# Nanobody recognition of the SwnK carrier domain

The target was the carrier domain of the PKS-NRPS hybrid synthetase SwnK from Metarhizium robertsii.

Target sequence: QPTSELEQRIQAIWSDILGHDRFGIEDNFFRIGGDSVRIIRMQAALEKQLHRPVPTPKLFEHYTIKALAAYLAGTG

Starting nanobody: QLQLVESGGGLVQAGGSMRLSCAASRNIFGNTMGWHRQAPGKQRELVAKITIGDPSYADSVKGRFTISRDNTKNTVYLQMNSLKVEDTAVYYCAAENAFGELGYWGQGTQVTVSS

This is the structural model for those sequences.
């Protein structure tokens, strides 16, 4: 279960982009239906919802909801 | 894809109360969910919206309607109190997609308020 606002937002974005919700916050994006095309769509959704740039390499690096939320909360 | 199914509509006397439910086909934790309505001959209008934070309402329903959600049941509710004849409409549940567009809609449930 997502426990932060960022985790909840990312979960909703992943559900929309992946077309399913059968995953938790520690699941690997690329093992549950993600790919590089979907990474680009995720980047666009995140930048629109969060009003900040999100570098594409960081989405490959932080490929779980938990890791991505921690990255976004801790930086920039 | 996200499917939305409304229920709970029907006939009610003015001054009465009614609760609408919207069942979602998957979890809606981070989604912006809303209720819209369309009266005969009018355009569809936003009634209530709920995100992760506080809900918001159209001026015409403030103080009378309450939107809420139960994420464990993937369900959104609209509690309608002090109903007026002008609240008569088909009520639709809606959800925003990842880009903030109203991409998902239910088929609607009729609410008829009699005098």
């Amino acid at each position: 279960q997502p426990t932060s606002e960022l985790e909840q937002r990312i979960q909703a974005i992943w559900s929309d982009i992946l077309g399913h919700d059968r995953f938790g916050i520690e699941d690997n994006f690329f093992r549950i239906g993600g790919d590089s095309v979907r990474i680009i769509r995720m980047q666009a959704a995140l930048e629109k919802q969060l009003h900040r740039p999100v570098p594409t390499p960081k989405l490959f690096e932080h490929y779980t909801i938990k890791a991505l939320a921690a990255y976004l909360a801790g930086t920039g | 894809q996200l499917q939305l199914v409304e229920s709970g509509g029907g006939l009610v006397q003015a001054g009465g109360s009614m609760r609408l439910s919207c069942a979602a086909s998957r979890n809606i934790f981070g989604n912006t969910m809303g209720w819209h309505r369309q009266a005969p001959g009018k355009q569809r209008e936003l009634v209530a919206k709920i995100t992760i934070g506080d809900p918001s309402y159209a001026d015409s329903v403030k103080g009378r309607f309450t939107i809420s959600r139960d994420n464990t049941k993937n369900t959104v509710y609209l509690q309608m109190n002090s109903l007026k004849v002008e609240d008569t409409a088909v009520y639709y549940c809606a959800a925003e997609n990842a880009f903030g567009e109203l991409g998902y809609w239910g088929q609607g449930t009729q609410v008829t308020v009699s005098s």

The site was mostly helical. The nanobody's CDR1 and CDR2 lay along the target's N-terminal stretch as far as Asp21, while CDR3 reached from target Asp16 across to Ala44, Ala45 and Gln49. Numbering is sequential along each chain and follows no antibody scheme. All structures and outcomes here were computed rather than measured, and real binding may differ.

## The CDR1 and CDR2 edge

The first design combined F29V and G30N. Binder Phe29 had rested against target Gln1 and Pro2, while Gly30 grazed target Gln8, Gln11 and Ala12. Predicted affinity fell sharply, and the starting design was retained. No reliable pose emerged to show which change was responsible.

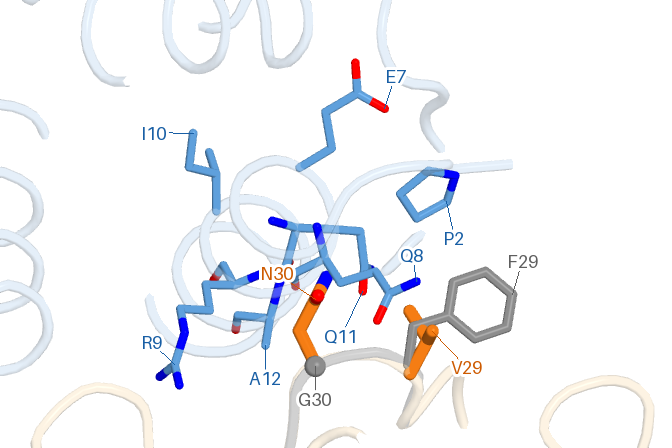
F29V and G30N laid onto the earlier pose near target Pro2, Gln8 and Ala12, with old side chains gray, new ones orange and target residues blue. The close-ups each come from a single predicted structure, whose polar contacts are dashed; the discussion ignores those that don't recur across predictions.

Next came I52L and L102P. Binder Ile52 had touched target Glu5 and Gln8, whereas Leu102 had no lasting contact. The design ranked better, and both changes were kept. Leu52 additionally reached target Arg9, perhaps through its different branching, although CDR1 lost some hydrogen bonds. Pro102 remained off the target but may have stiffened CDR3.

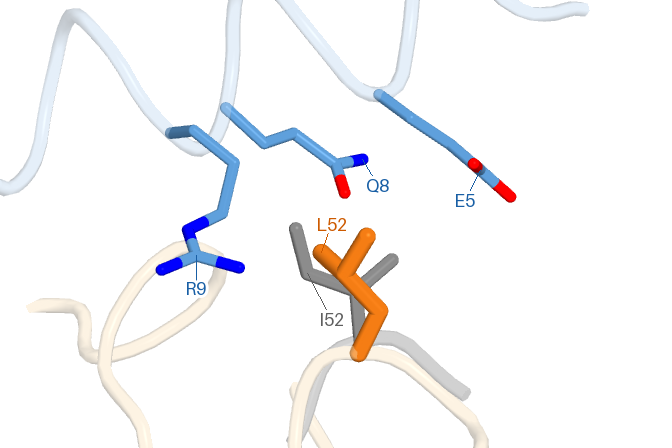
I52L beside target Glu5, Gln8 and Arg9.

F29Y and M33I altered a ring now lying against target Gln8 and a methionine without a steady partner. Computed binding went up, making this the best design so far. Tyr29 kept the Gln8 contact and hydrogen-bonded to target Glu5, while binder Gln1 bonded to the backbone of target Gly19. The added hydroxyl plausibly suited the carboxylate, though Ile33 could have helped indirectly.

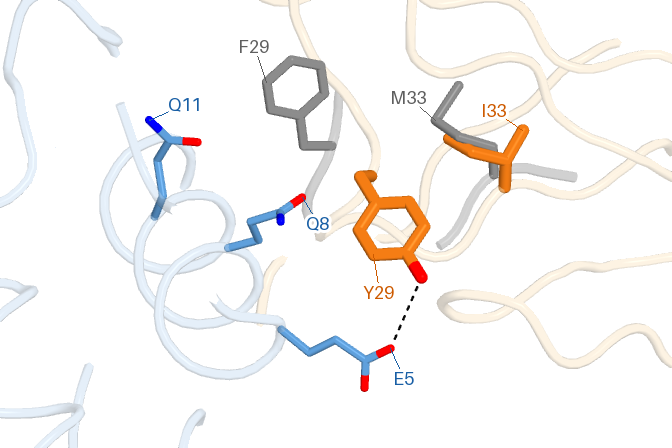
F29Y and M33I with target Glu5, Gln8 and Gln11.

## The helix face around target Ala12 and Asp16

A98R was paired with Y104W. Binder Ala98 had nestled against target Ile13 and Asp16, making backbone hydrogen bonds with Asp16 and Gln49, and binder Tyr104 had also bonded to Asp16. The pair was predicted to destabilize the complex greatly and was dropped. Placement became uncertain, possibly from crowding or the missing hydroxyl.

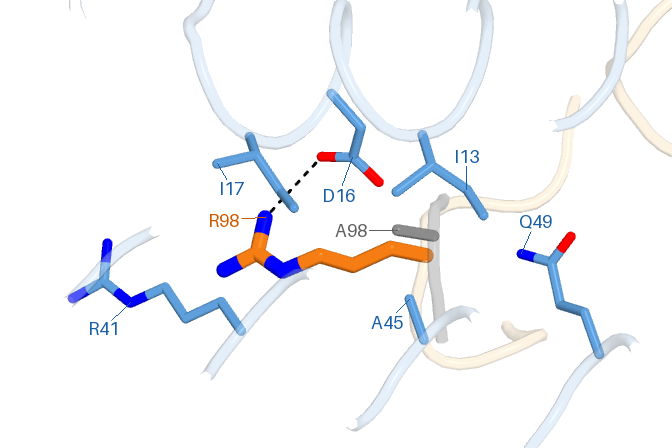
A98R among target Ile13, Asp16, Ala45 and Gln49.

G30V alone enlarged a glycine that skimmed target Gln8, Arg9 and Ala12. It ranked far worse. Val30 packed against Gln8 and Arg9, but binder Tyr29 lost its hydrogen bond and Leu52 lost target Glu5 and Arg9, suggesting that the added bulk displaced them.

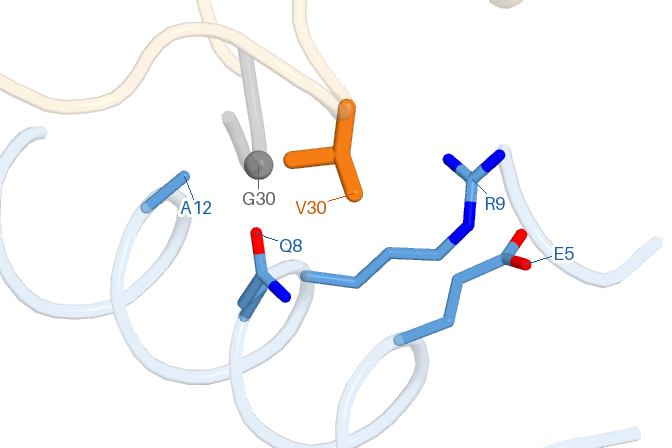
G30V facing target Gln8, Arg9 and Ala12.

Y29F with G30L removed the hydroxyl bonded to target Glu5 and enlarged the same glycine. Computed binding went down steeply. Without a dependable pose, crowding and the lost bond remained only possible explanations.

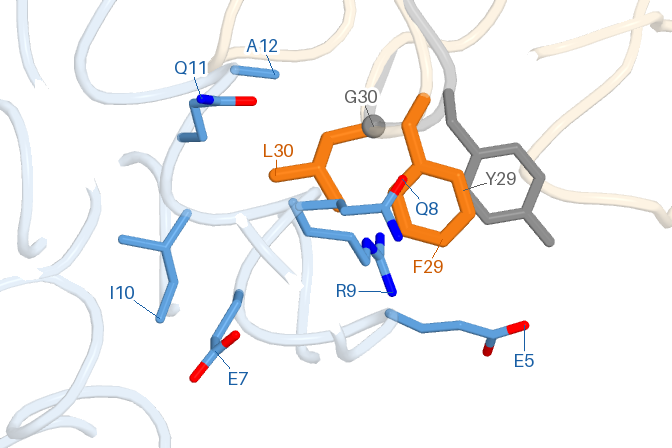
Y29F and G30L laid onto the earlier pose near target Glu5, Gln8 and Ala12.

N31I and F99Y followed. Binder Asn31 had brushed target Ala12, and Phe99 had lain across target Arg41, Ala44 and Ala45. A large fall in predicted affinity resulted. Ile31 packed against Ala12 and Tyr99 made a backbone hydrogen bond with target Lys48, but the Arg41 contact disappeared. The Tyr29 bond and binder Arg26's salt bridge to target Asp21 also went, losses that probably outweighed the gains.

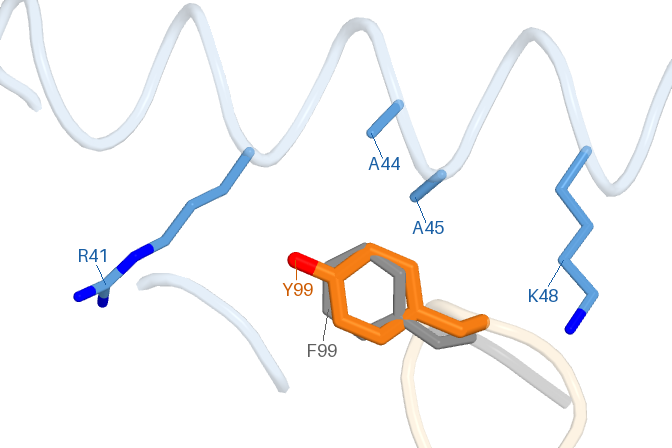
F99Y beside target Arg41, Ala44, Ala45 and Lys48.

R26K and A98Y replaced the arginine paired with target Asp21 and the alanine against target Ile13. This design ranked much worse and could not be placed reliably. Tyrosine may have been too large, although the lysine's effect was not separated.

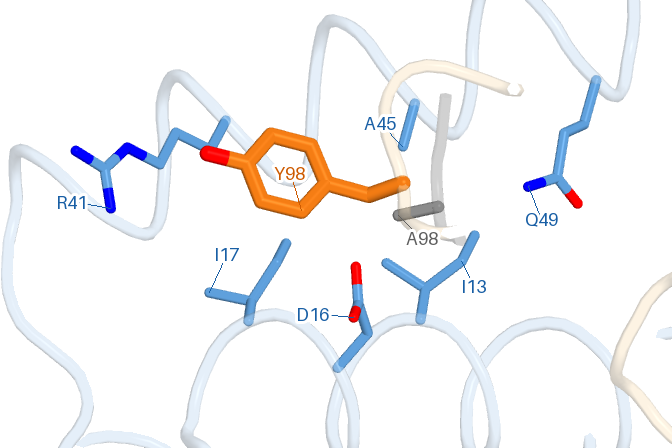
A98Y among target Ile13, Asp16 and Gln49.

G30V returned alongside N31R, both at positions lightly touching target Ala12. Predicted affinity was essentially unchanged, and neither change was kept. Val30 again met target Gln8 and Arg9 and the Tyr29 bond was again lost, but Arg31 formed a salt bridge with target Asp16. Since G30V alone had fared badly, the arginine probably compensated.

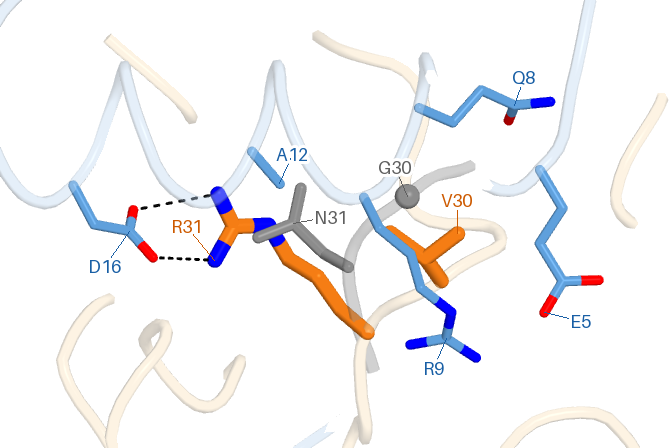
G30V and N31R with target Gln8, Arg9, Ala12 and Asp16.

## CDR3 and its neighboring loops

G100R gave a long side chain to a position that had only grazed target Lys48. It was predicted to stabilize the complex and was carried forward. Arg100 lay along target Lys48 and Gln49 and hydrogen-bonded to the latter's backbone, which apparently outweighed the nearby positive charge of target Arg9.

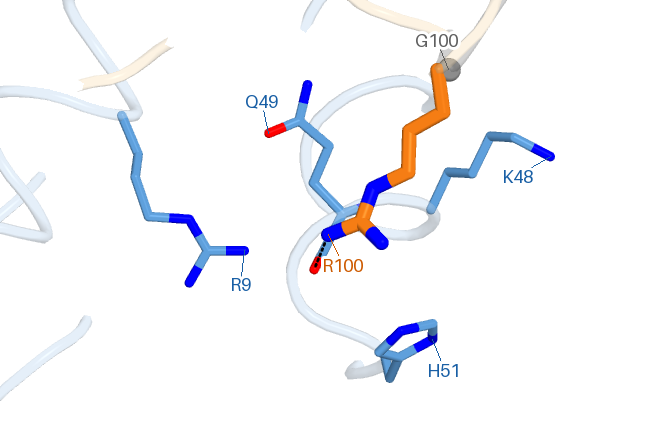
G100R near target Arg9, Lys48, Gln49 and His51.

A98V and F99L changed the alanine against target Ile13 and Asp16 and the ring spanning target Arg41, Ala44 and Ala45. Computed binding dropped far below that of the best design so far. No trustworthy pose remained; even valine may have been too bulky, though losing the ring could also have mattered.

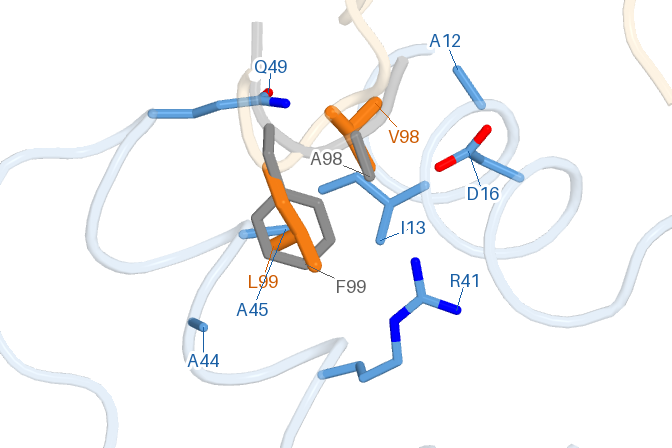
A98V and F99L with target Ile13, Asp16, Arg41 and Ala45.

L52I and F99W reverted the leucine touching target Glu5 and Arg9 and enlarged the ring beside target Arg41. The design ranked far worse. Trp99 added contact with target Ile17 and a bond to Arg41's backbone, but Ile52 lost Arg9, and binder Gln1 and Arg26 lost their polar contacts. A local gain seemingly came with a poorer fit elsewhere, for which either change could account.

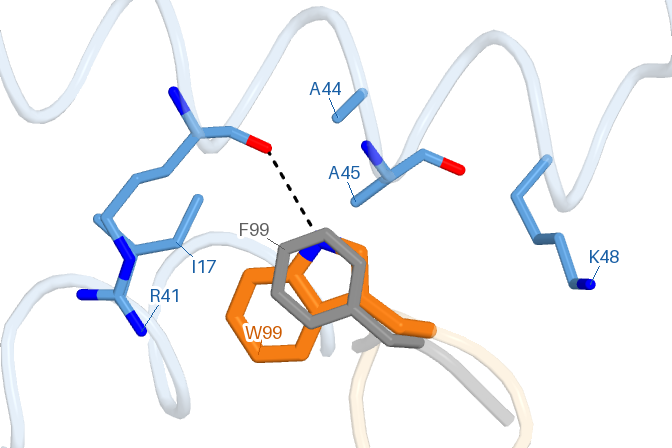
F99W among target Ile17, Arg41, Ala44 and Ala45.

R100S and Y104F shortened the arginine along target Lys48 and Gln49 and removed the hydroxyl directed at target Asp16. Predicted affinity fell greatly. Ser100 retained only Lys48, and Phe104 scarcely reached Asp16, so the lost hydrogen bonds and packing were a likely cause.

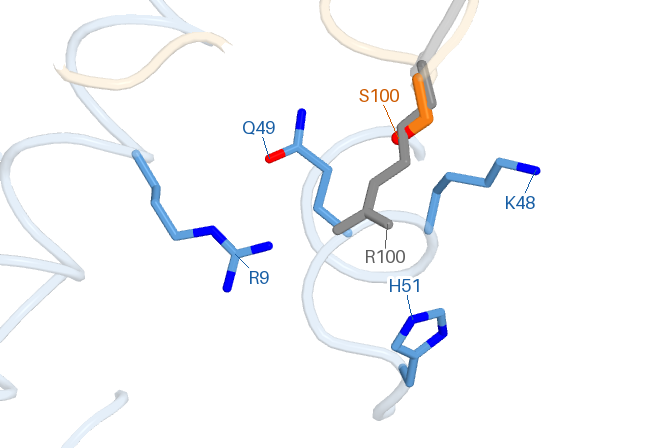
R100S near target Lys48 and Gln49.

F99R with Y104G removed the rings resting on the target's Arg41 helix and on its Asp16, respectively. The pair was predicted to destabilize the complex severely. The pose was unresolved, but stripping two aromatic contacts plausibly left CDR3 little support.

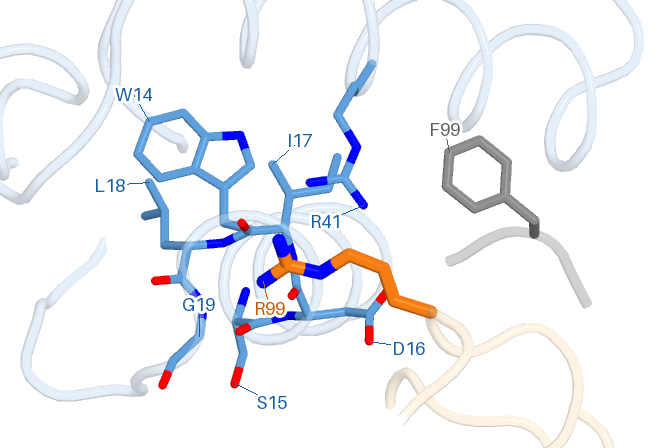
F99R laid onto the earlier pose, with target Asp16, Ile17 and Arg41.

In CDR1, Y29F and N31D changed the tyrosine bonded to target Glu5 and the asparagine near target Ala12. The design ranked worse. Phe29 kept only target Gln8, while Asp31 still hardly met Ala12. Either the missing bond or repulsion from target Asp16 could have contributed.

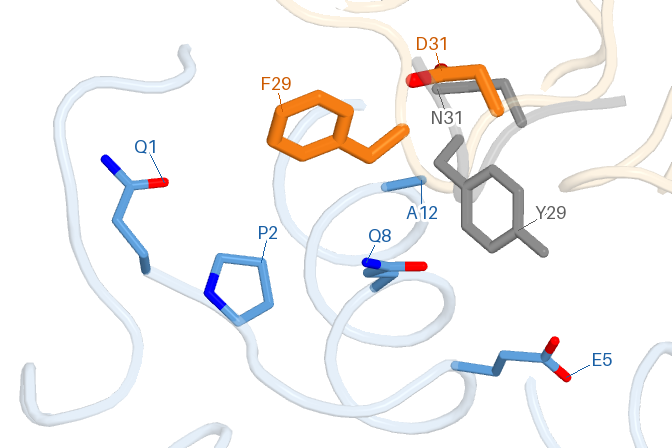
Y29F and N31D with target Glu5, Gln8 and Ala12.

## The patch at target Ala44 and Ala45

F99D alone put a carboxylate where the ring had covered target Arg41, Ala44 and Ala45. Computed binding went down sharply. Asp99 made a backbone hydrogen bond with target Lys48 but lost all that packing, and binder Ala98 lost target Ile13. A short, charged side chain presumably suited this largely nonpolar patch poorly.

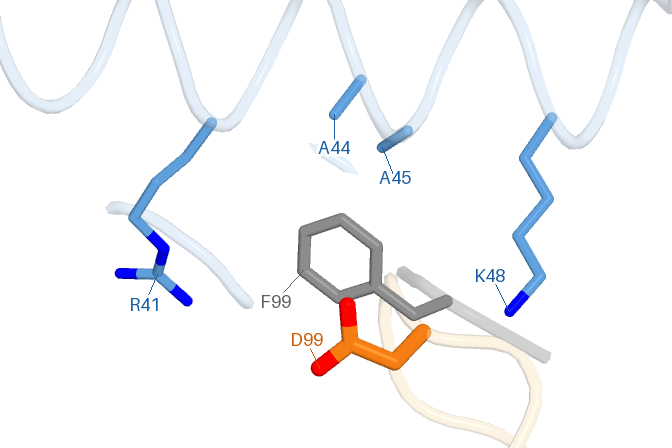
F99D beside target Arg41, Ala44, Ala45 and Lys48.

F99L exchanged the same ring for an aliphatic side chain. Predicted affinity fell, though less than with aspartate. Leu99 held both target alanines but missed Arg41, suggesting that reach mattered as well as hydrophobicity.

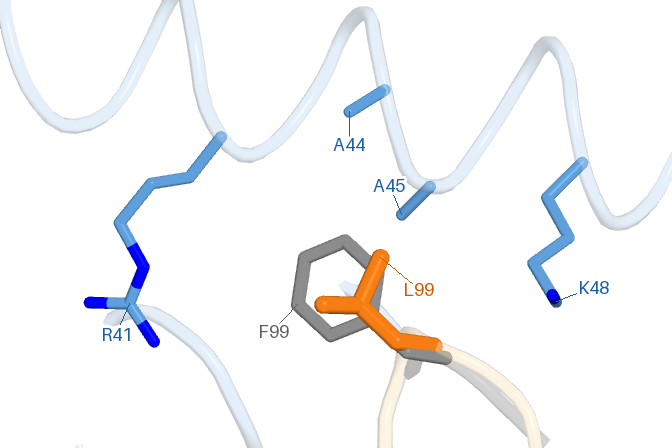
F99L beside target Arg41, Ala44 and Ala45.

## The interface as a whole

The best design overall carried F29Y, M33I, I52L, G100R and L102P. It ranked far better than the start, with a confidently predicted interface.

Final nanobody: QLQLVESGGGLVQAGGSMRLSCAASRNIYGNTIGWHRQAPGKQRELVAKITLGDPSYADSVKGRFTISRDNTKNTVYLQMNSLKVEDTAVYYCAAENAFREPGYWGQGTQVTVSS

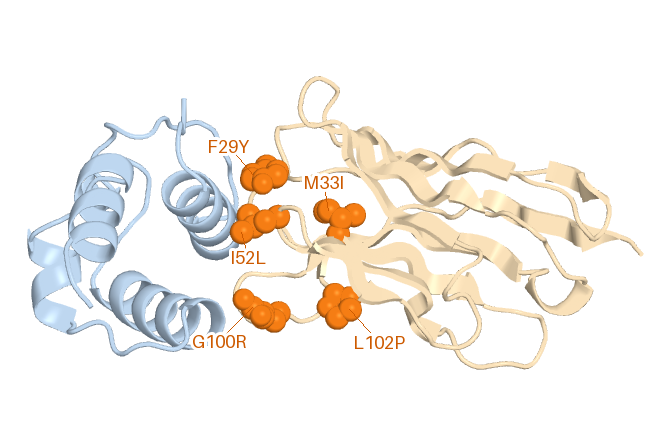
The final complex, with the target pale blue, the binder pale orange and side chains that differ from the start as orange spheres.

The predictions favored an interface carried by CDR3: a small Ala98 against target Ile13 and Asp16, a nonpolar Phe99 ring across target Arg41, Ala44 and Ala45, a long Arg100 reaching target Gln49, and a Tyr104 hydroxyl for target Asp16. Around these, they favored Tyr29 donating a hydrogen bond to target Glu5, Leu52 against target Glu5 and Arg9, and Arg26 paired with target Asp21. Of these positions, only 99 and 100 were changed singly, so the other preferences were less certain.

The predictions disfavored designs that enlarged Ala98, replaced Phe99 or Tyr104, or added bulk at Gly30 without compensation. New contacts at one position tended to bring no predicted benefit when hydrogen bonds and salt bridges elsewhere gave way together.